# Edits to an antibody Fv against a Bacteriovoracales OB-fold protein

The target is a bacterial OB-fold domain-containing protein from Bacteriovoracales, or possibly one domain of it.

Target sequence: MNKLFLTTLIFILTSCGSSKTFLGQKQGSVYSSTILKRNPSDGAEVALKARIHKKLKNNYYLVQDQEGMILVRIPEKLFGLDTDYNYQTLFLLKGETDNESKHFYVEIEELEVIKP

Starting Fv, numbered sequentially along each chain: VH: EVQLQQSGPELVQPGASVKISCKTSGYTNTNYDVHWVKQSHGKSLEWIGGIYPGSGHTSYKQSFKDKATLTVDKSSSTAYMELNSLTSEDSAVYYCATGLFAYWGQGTLVTVSA VL: DILLTQSPAILSVSPGERVSFSCRASQSIFDVLHWFQQRINGSPRLLIEYGSQLKSGIPSRFSGSGSGTDFTLTINSVESEDIADYYCQQGLYLPPTFGSGTKLEIK

Predicted complex (target, then binder):
């Protein structure tokens, strides 16, 4: 019991960081739009799988996964010539949460098309 | 052609619980979120919570966290909402909705009588 | 929570008149605002998505405009079947919220 309590405290302190919100791994380690919106932190590194539902102003996009929608910003340069997509294309979107502005969103830093 | 079929009206005593079902049809390949909405006779539409069958996650409006419990049976494409400890303030029509509120059930009237 | 303020609470018009419904959001929701119709004893029915996109099967007399915080639903020539309550809704931010509604009546 005493060892378990100390171990639990150490893991809580070490796991309270960004590792929970950014895994940078295969598909099974991504977070959902609902989880990200429920805990709208600032500066967390995150990944999500989503389709682009609607392009908004200033390179903001509303993206949709199986749980709902989330606001992201995708700099146009990330859509390279080899990025073949439409509104049905599934992306792995990696970036950093921003909660300093008037809108919670994810600033996308990398994207990858998930092939069927 | 997406349809949501809710269970029938409920007349219950104060302090009881009720479990409302919402069966979704017309989907074949996609798990959609299921949201629950309360409408009191005063025309207010109030989101209760949502359940996401793909992940199993739930989200609740703070005022309903201790009132409502959302579950889903994936094999039957049926979502459920249980309301506990009913009072007259819980008398309302309850809707399920999916496709980000694009499709709605017919509503379930819950009447809590003294 | 994002407050959606609808005005007026009641619109009373004659058939063929043009009517407009106002919805104001307490903060910007871009154009991510949706309009619903609810006839008496009916379920909500999606009319307009994303401020201005008419849902398939909805009559063209319905239109929507606005972005940011101020949104308008318009019926350019009211018909008797349009008697209903009208709601705006946002789900961009949790919790999803609805406006208080505007009742459309025929004189």
């Amino acid at each position: 019991m005493n060892k378990l309590f100390l171990t639990t405290l150490i893991f809580i302190l070490t796991s309270c960081g960004s590792s929970k919100t950014f895994l940078g791994q295969k598909q099974g380690s991504v977070y959902s739009s609902t989880i990200l919106k429920r805990n709208p932190s600032d500066g967390a590194e995150v990944a999500l799988k989503a389709r682009i539902h609607k392009k908004l102003k200033n390179n903001y996009y509303l993206v949709q996964d199986q749980e709902g929608m989330i606001l992201v910003r995708i700099p146009e340069k990330l859509f390279g010539l080899d990025t073949d997509y439409n509104y049905q294309t599934l992306f792995l979107l990696k970036g950093e949460t921003d909660n300093e502005s008037k809108h919670f969103y994810v600033e996308i830093e990398e994207l990858e098309v998930i092939k069927p | 052609e997406v349809q949501l079929q809710q269970s029938g009206p409920e007349l219950v005593q104060p302090g009881a619980s009720v479990k409302i079902s919402c069966k979704t049809s017309g989907y074949t390949n996609t798990n959609y979120d299921v949201h629950w909405v309360k409408q009191s006779h005063g025309k207010s539409l109030e989101w209760i919570g949502g359940i996401y069958p793909g992940s199993g996650h739930t989200s609740y409006k703070q005022s309903f966290k201790d009132k409502a419990t959302l579950t889903v049976d994936k094999s039957s494409s049926t979502a459920y909402m249980e309301l506990n400890s009913l009072t007259s303030e819980d008398s309302a029509v309850y809707y399920c909705a999916t496709g980000l509120f694009a499709y709605w059930g017919q509503g379930t009237l819950v009447t809590v009588s003294a | 929570d994002i407050l959606l303020t609808q005005s007026p609470a009641i619109l009373s018009v004659s058939p063929g008149e043009r009517v407009s419904f106002s919805c104001r959001a307490s903060q910007s929701i871009f154009d991510v605002l949706h309009w619903f119709q609810q006839r008496i004893n009916g379920s909500p029915r999606l009319l307009i998505e994303y401020g201005s996109q008419l849902k398939s099967g909805i009559p063209s007399r319905f239109s929507g405009s606005g972005s940011g915080t101020d949104f308008t639903l318009t019926i350019n020539s009211v018909e008797s079947e349009d008697i209903a309550d009208y709601y705006c809704q946002q789900g961009l931010y949790l919790p999803p919220t609805f406006g208080s509604g505007t009742k459309l009546e025929i004189k």

All structures are computer models, and the effects on binding are predicted from them rather than measured.

## Light Asp31Gln

Light Asp31Gln, in CDR-L1, is predicted to diminish binding relative to the starting design, which is the first parent. The aspartate forms a salt bridge with target Lys54, which a neutral amide cannot do. Losing the charge may be responsible, but the variant cannot be placed reliably on the target, so its contacts are unknown.

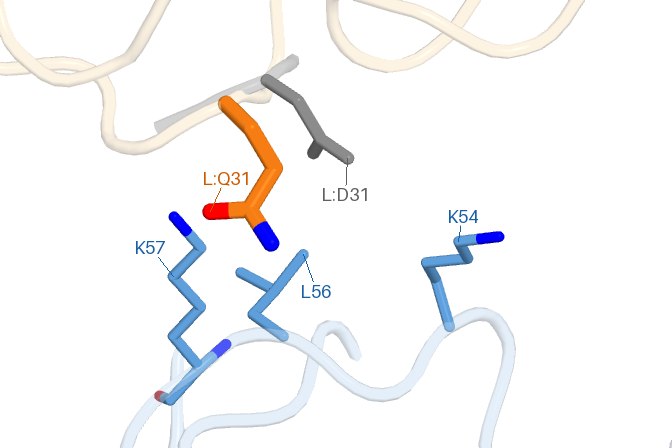
Light Asp31Gln near target Lys54, Leu56 and Lys57, with the old side chain gray, the new one orange and target residues blue. Dashes in these pictures mark polar contacts in a single prediction; only those that persist from model to model count as bonds in the text.

## Light Leu94Glu

Light Leu94Glu, in CDR-L3, is predicted to boost binding greatly. The leucine lies against target Lys37, whereas the glutamate has no lasting contact, and the Fv shifts. Heavy Tyr52, His57 and Thr58 lose contacts with target Thr34, Ile35 and Arg38, respectively. Heavy Tyr52 gains a hydrogen bond to target Gln64 and packs against Gln66 and Gly68. The benefit seems to come from this repositioning, and the variant becomes the parent.

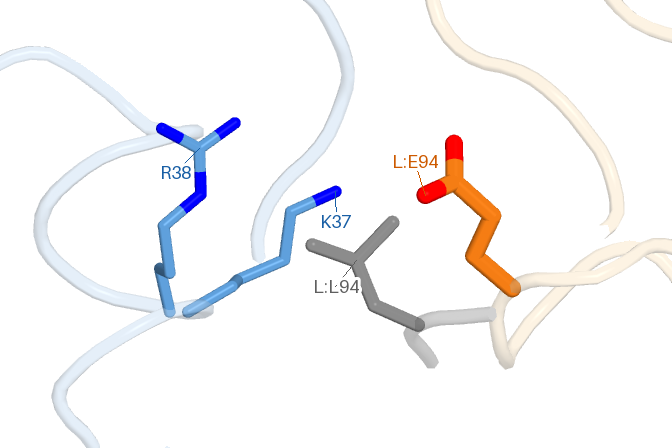
Light Leu94Glu beside target Lys37 and Arg38.

## Heavy Tyr52Phe

In CDR-H2, heavy Tyr52Phe is predicted to diminish binding. Phenylalanine still rests on target Gly68 and Glu67, but loses the tyrosine's hydrogen bond to Gln64 and its packing on Gln66. The two side chains differ only by a hydroxyl, which probably anchors the ring beside this polar loop.

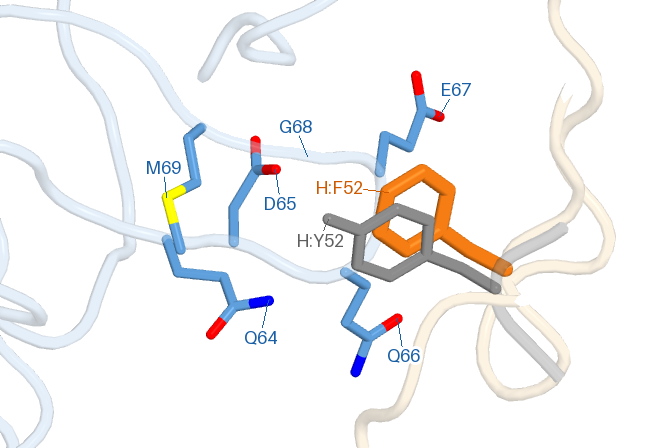
Heavy Tyr52Phe with the target segment from Gln64 to Met69.

## Light Phe30Leu

A boost in binding is predicted for light Phe30Leu, in CDR-L1. Phenylalanine touches target Leu56, Tyr60, Leu71 and His103, and leucine keeps only Leu71 and His103. Elsewhere, however, light Tyr50 gains packing on target Leu62, and light Leu92 on Leu71. A smaller hydrophobic side chain may let its neighbors settle closer to the target's strands. The edit is carried forward.

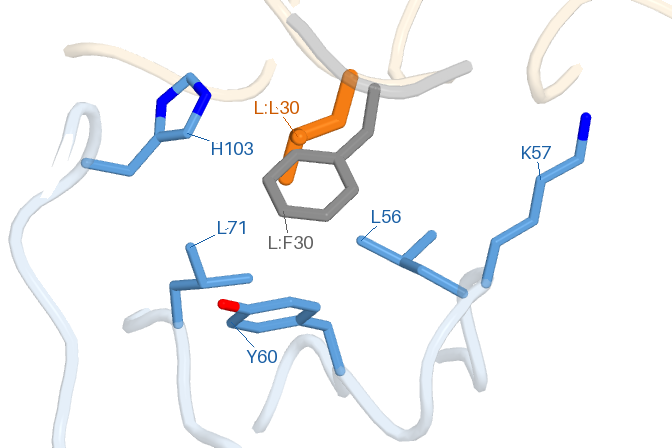
Light Phe30Leu among target Leu56, Lys57, Tyr60, Leu71 and His103.

## Light Val32Ile

Light Val32Ile, also in CDR-L1, is predicted to diminish binding. Both side chains sit against target Leu56 and Leu62, so the added carbon finds no new partner. Meanwhile, light Leu92 loses contact with target Leu71, and heavy Asn31 with Gln66. Valine may already fill the available space.

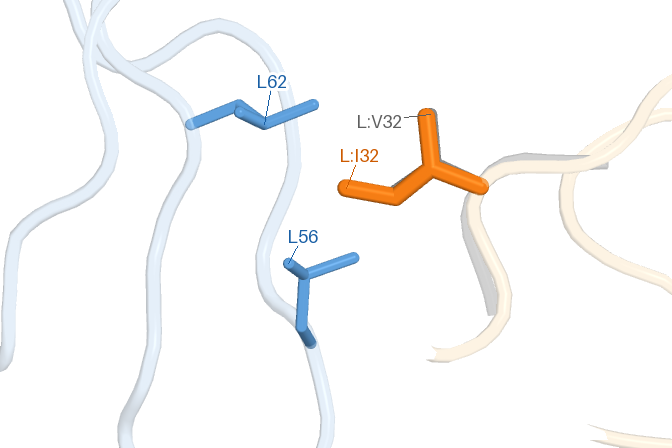
Light Val32Ile next to target Leu56 and Leu62.

## Heavy Tyr52Leu

With heavy Tyr52Leu, predicted binding diminishes. The tyrosine hydrogen-bonds to target Gln64 and lies along Gln64, Gln66, Glu67 and Gly68, while leucine reaches only Glu67. Heavy Asn31 also parts from target Gln66, and light Tyr50 from Leu62. Hydrophobic character alone apparently cannot replace a broad ring with a polar tip.

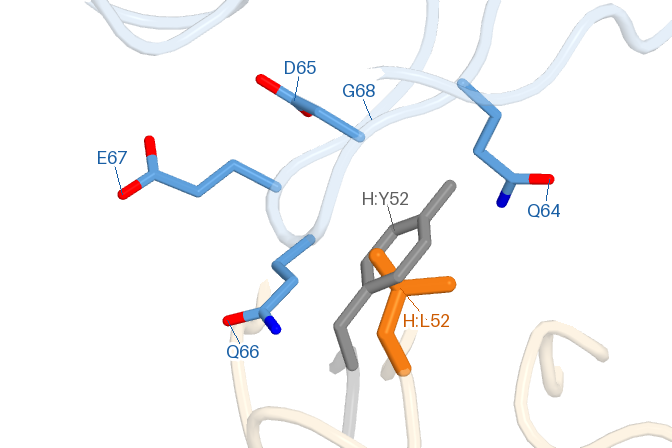
Heavy Tyr52Leu with target Gln64 through Gly68.

## Heavy His57Ser

Shortening a CDR-H2 side chain with heavy His57Ser is predicted to diminish binding. Histidine bridges two parts of the target, hydrogen-bonding to and packing against Thr34 in a helix while touching Glu67 in a loop. Serine retains only the Glu67 contact and is probably too short to span the gap.

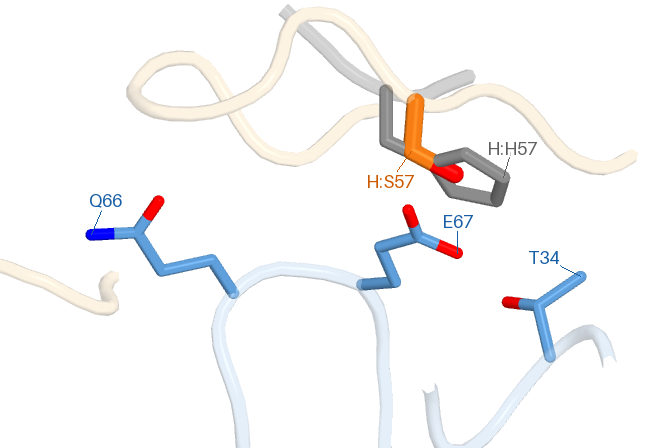
Heavy His57Ser near target Thr34, Gln66 and Glu67.

## Heavy Thr28Asn

Heavy Thr28Asn, in CDR-H1, is predicted to leave binding essentially unchanged. Neither side chain touches the target consistently, so exchanging one small polar group for another likely has little to act on. The parent keeps its threonine.

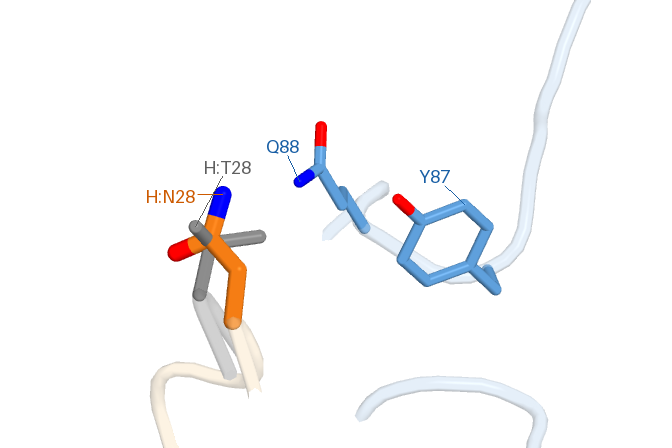
Heavy Thr28Asn with target Tyr87 and Gln88.

## Heavy Asp33Tyr

Heavy Asp33Tyr, in CDR-H1, is predicted to diminish binding sharply. The aspartate only grazes target Gln64. Tyrosine makes a hydrogen bond to the backbone of target Glu67, but heavy Asn31 and Ser55 both lose their packing on Gln66. The large ring may disturb the fit around this loop at a cost that the new bond cannot repay.

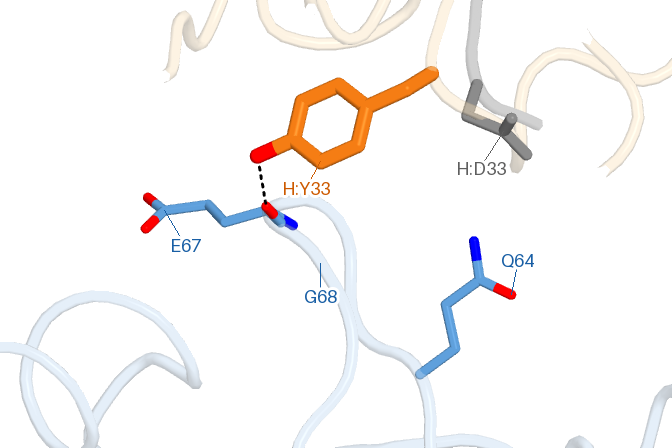
Heavy Asp33Tyr beside target Gln64, Glu67 and Gly68.

## Heavy Asp33Phe

Predicted binding also diminishes sharply with heavy Asp33Phe. The ring packs against target Glu67, and hydrogen bonds appear from light Ser67 to target Lys57 and from light Tyr93 to the Lys102 backbone. However, heavy Tyr52 loses both its bond to and its packing on target Gln64, and heavy Asn31 leaves Gln66. Both aromatic replacements suggest crowding, although both also remove a charge that may matter.

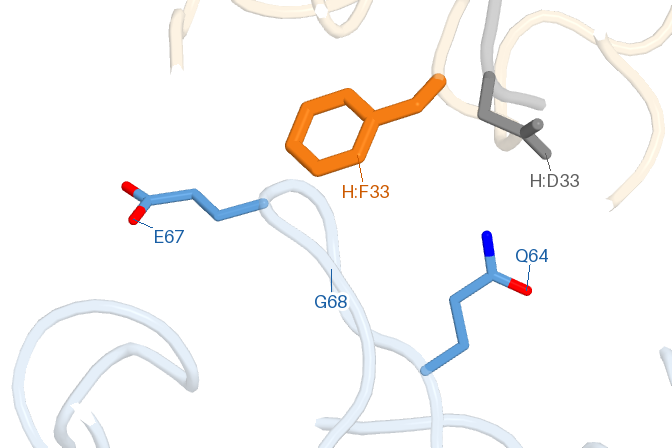
Heavy Asp33Phe beside target Gln64, Glu67 and Gly68.

## Light Ser28Glu

Light Ser28Glu, in CDR-L1, has little effect on predicted binding. Serine brushes target Lys102 and His103, and glutamate forms a salt bridge with Lys102. An ion pair with a loop lysine may gain little once the loss of hydration and side-chain freedom is paid for. The edit is not kept.

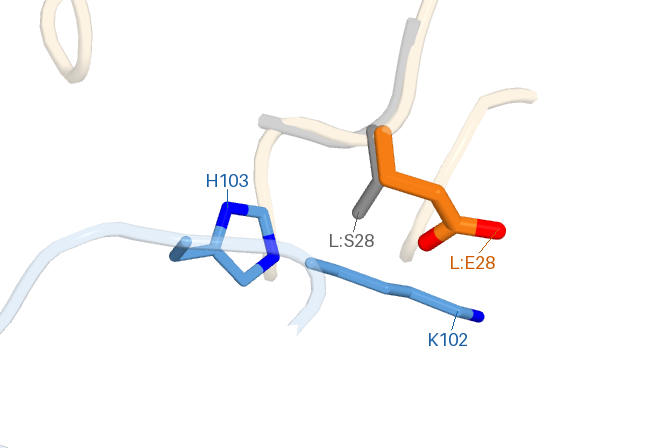
Light Ser28Glu near target Lys102 and His103.

## Light Leu30Glu

Light Leu30Glu is predicted to diminish binding severely. The parent's leucine packs against target Leu71 and His103, while the variant yields no dependable model of the complex. A carboxylate is plausibly a poor match for this largely nonpolar site, which accommodates both leucine and phenylalanine.

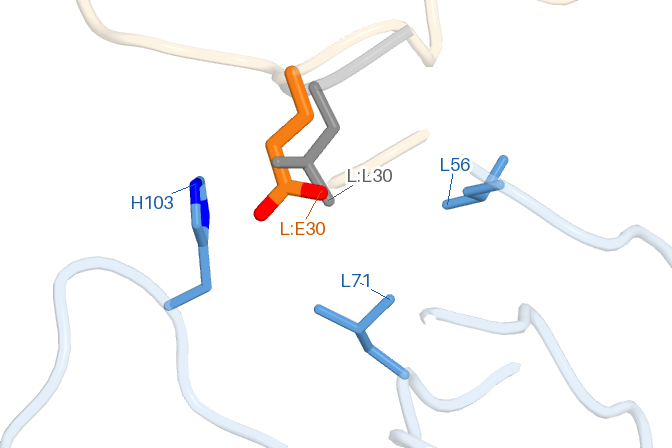
Light Leu30Glu, with the variant overlaid on the parent's pose, near target Leu56, Leu71 and His103.

## Light Asp31Asn

Light Asp31Asn is predicted to diminish binding. In the current parent, the aspartate only skims target Lys57. Asparagine skims Leu56 instead, and light Leu92 loses contact with target Leu71. Such faint contacts explain little, but the result with both amides suggests that a negative charge is useful near target Lys54 and Lys57.

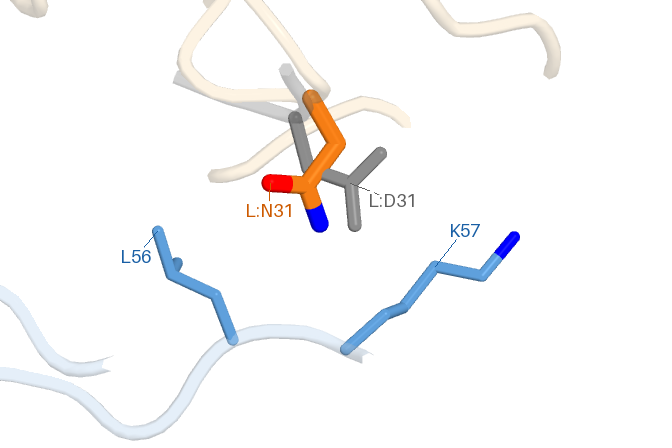
Light Asp31Asn beside target Leu56 and Lys57.

## Light Tyr50Leu

In CDR-L2, light Tyr50Leu is predicted to diminish binding. Tyrosine hydrogen-bonds to target His53 and covers Lys54, Leu56 and Leu62, whereas leucine touches only His53. The Fv shifts, and heavy Tyr52 loses target Gln64 while heavy Asn31 loses Gln66. The starting design's heavy-chain contacts with target Thr34, Ile35 and Arg38 return, suggesting that light Tyr50 helps hold the newer orientation.

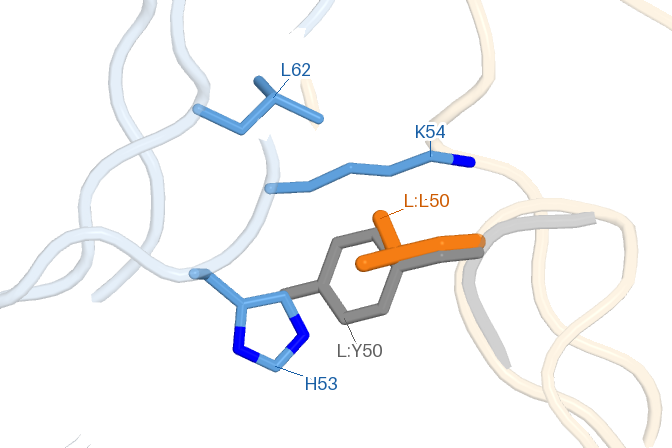
Light Tyr50Leu, with the parent overlaid on the variant's pose, near target His53, Lys54 and Leu62.

## Light Tyr50Glu

For light Tyr50Glu, binding is predicted to diminish greatly. Glutamate hydrogen-bonds to target His53 and packs against it, but the tyrosine's contacts with Lys54, Leu56 and Leu62 disappear. The Fv again moves, gaining heavy-chain contacts with target Ile35, Arg38 and Gly68 and losing those from heavy Tyr52 to Gln64 and heavy Asn31 to Gln66. A bond to His53 thus seems insufficient without the ring's nonpolar face.

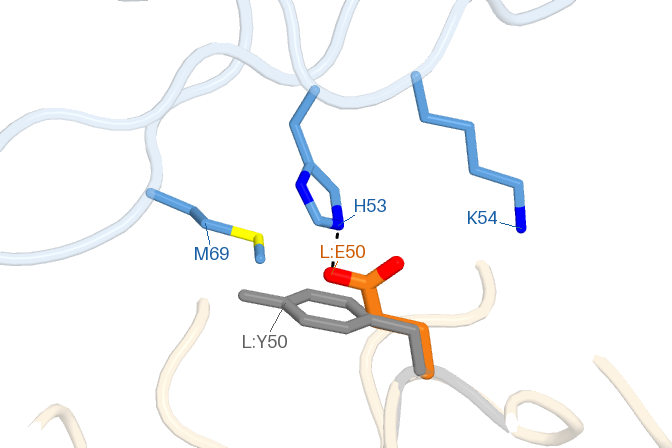
Light Tyr50Glu, with the parent overlaid on the variant's pose, near target His53, Lys54 and Met69.

## Heavy Thr28Leu

Predicted binding stays about level with heavy Thr28Leu. Like threonine and asparagine, leucine finds no stable partner on the target. A hydrogen bond appears elsewhere, between light Ser28 and target His103, without evident benefit. The parent is retained.

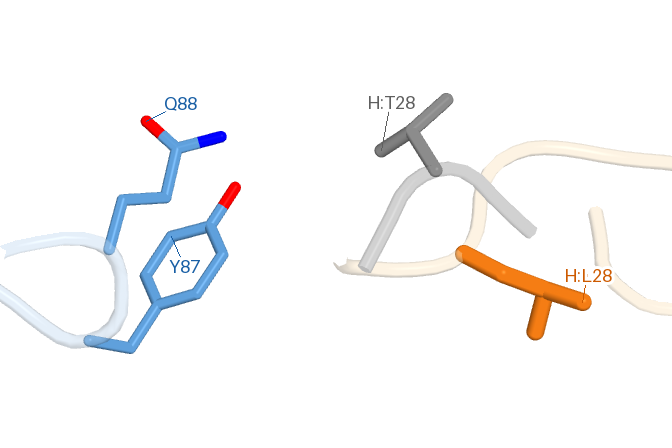
Heavy Thr28Leu with target Tyr87 and Gln88.

## Light Asp31Glu

Light Asp31Glu is predicted to boost binding. Where aspartate scarcely reaches target Lys57, glutamate packs against Leu56 and Lys57 and hydrogen-bonds to the Lys57 backbone. The extra methylene appears to supply reach while preserving the charge. Length alone may not suffice, since glutamine is unfavorable, albeit in the starting design. This variant becomes the parent.

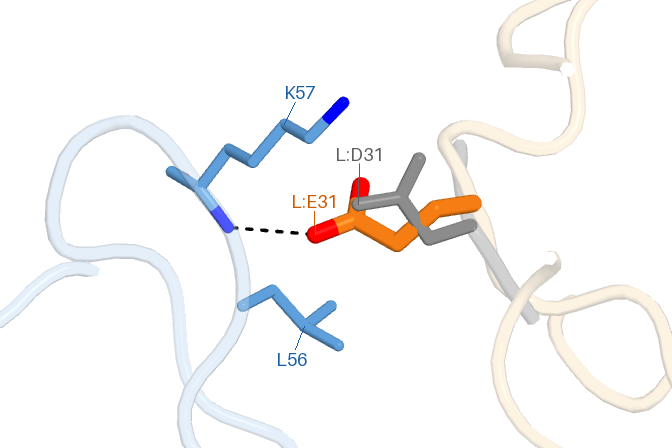
Light Asp31Glu beside target Leu56 and Lys57.

## Heavy Tyr52Arg

Heavy Tyr52Arg is predicted to diminish binding greatly. Arginine hydrogen-bonds to the backbone of target Asp65, but gives up the tyrosine's bond to Gln64 and all its packing along the loop. Heavy Tyr32 gains contact with target His53, while heavy Thr30 and Asn31 lose hydrogen bonds to Arg51. Despite the loop's acidic residues, tyrosine's shape and hydroxyl seem to suit it better than a flexible cation does.

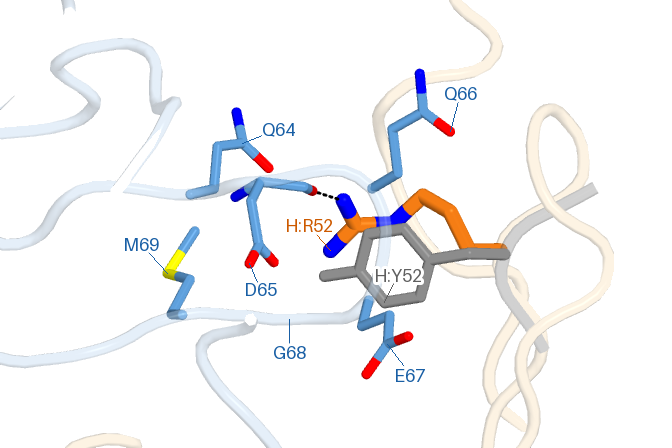
Heavy Tyr52Arg with the target segment from Gln64 to Met69.

## Final design

The best design combines light Leu94Glu, Phe30Leu and Asp31Glu with the original heavy chain. It is predicted to bind far better than the starting design, and its interface is modelled with confidence.

Final sequence: VH: EVQLQQSGPELVQPGASVKISCKTSGYTNTNYDVHWVKQSHGKSLEWIGGIYPGSGHTSYKQSFKDKATLTVDKSSSTAYMELNSLTSEDSAVYYCATGLFAYWGQGTLVTVSA VL: DILLTQSPAILSVSPGERVSFSCRASQSILEVLHWFQQRINGSPRLLIEYGSQLKSGIPSRFSGSGSGTDFTLTINSVESEDIADYYCQQGLYEPPTFGSGTKLEIK

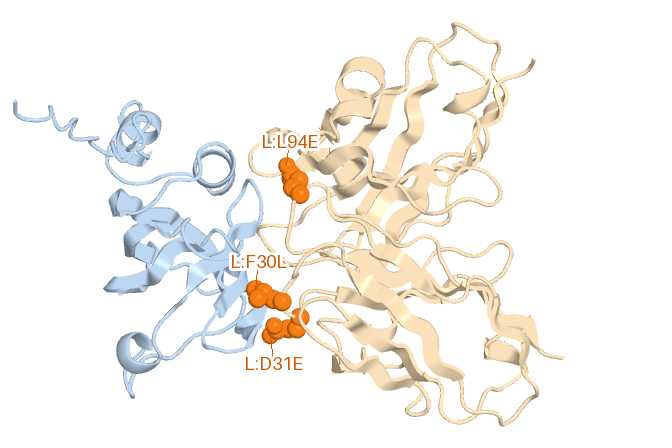
The final complex, with the target pale blue, the Fv pale orange and the side chains that differ from the start shown as orange spheres.

## What the predictions favor against this target

On the heavy chain, the predictions favor a close, polar fit around target Gln64 to Gly68. Heavy position 52 does best with tyrosine, which supplies both a ring for the loop and a hydroxyl for Gln64. Heavy position 57 favors histidine, which reaches target Thr34, over the shorter serine. In the final model, heavy Thr30 and Asn31 hydrogen-bond to target Arg51, heavy Ser55 bonds to the Gln66 backbone, and heavy Leu100 packs against His53 and Met69, although these positions are untested.

On the light chain, the predictions favor well-sized nonpolar groups against target Leu56, Leu62 and Leu71: leucine at light 30, valine at light 32 and tyrosine at light 50, which also bonds to target His53. Light 31 prefers an acid long enough to reach target Lys57. Glutamate at light 94 is favored over leucine, apparently through the orientation the Fv adopts rather than a direct contact.

The changes to avoid are aromatic rings at heavy 33, an acid at light 30, extra bulk at light 32, neutral amides at light 31, and loss of the tyrosine at heavy 52 or light 50. The edits tried at heavy 28 and light 28 make little predicted difference. A new hydrogen bond or salt bridge is no assurance of better predicted binding, especially when it costs the packing of neighboring residues.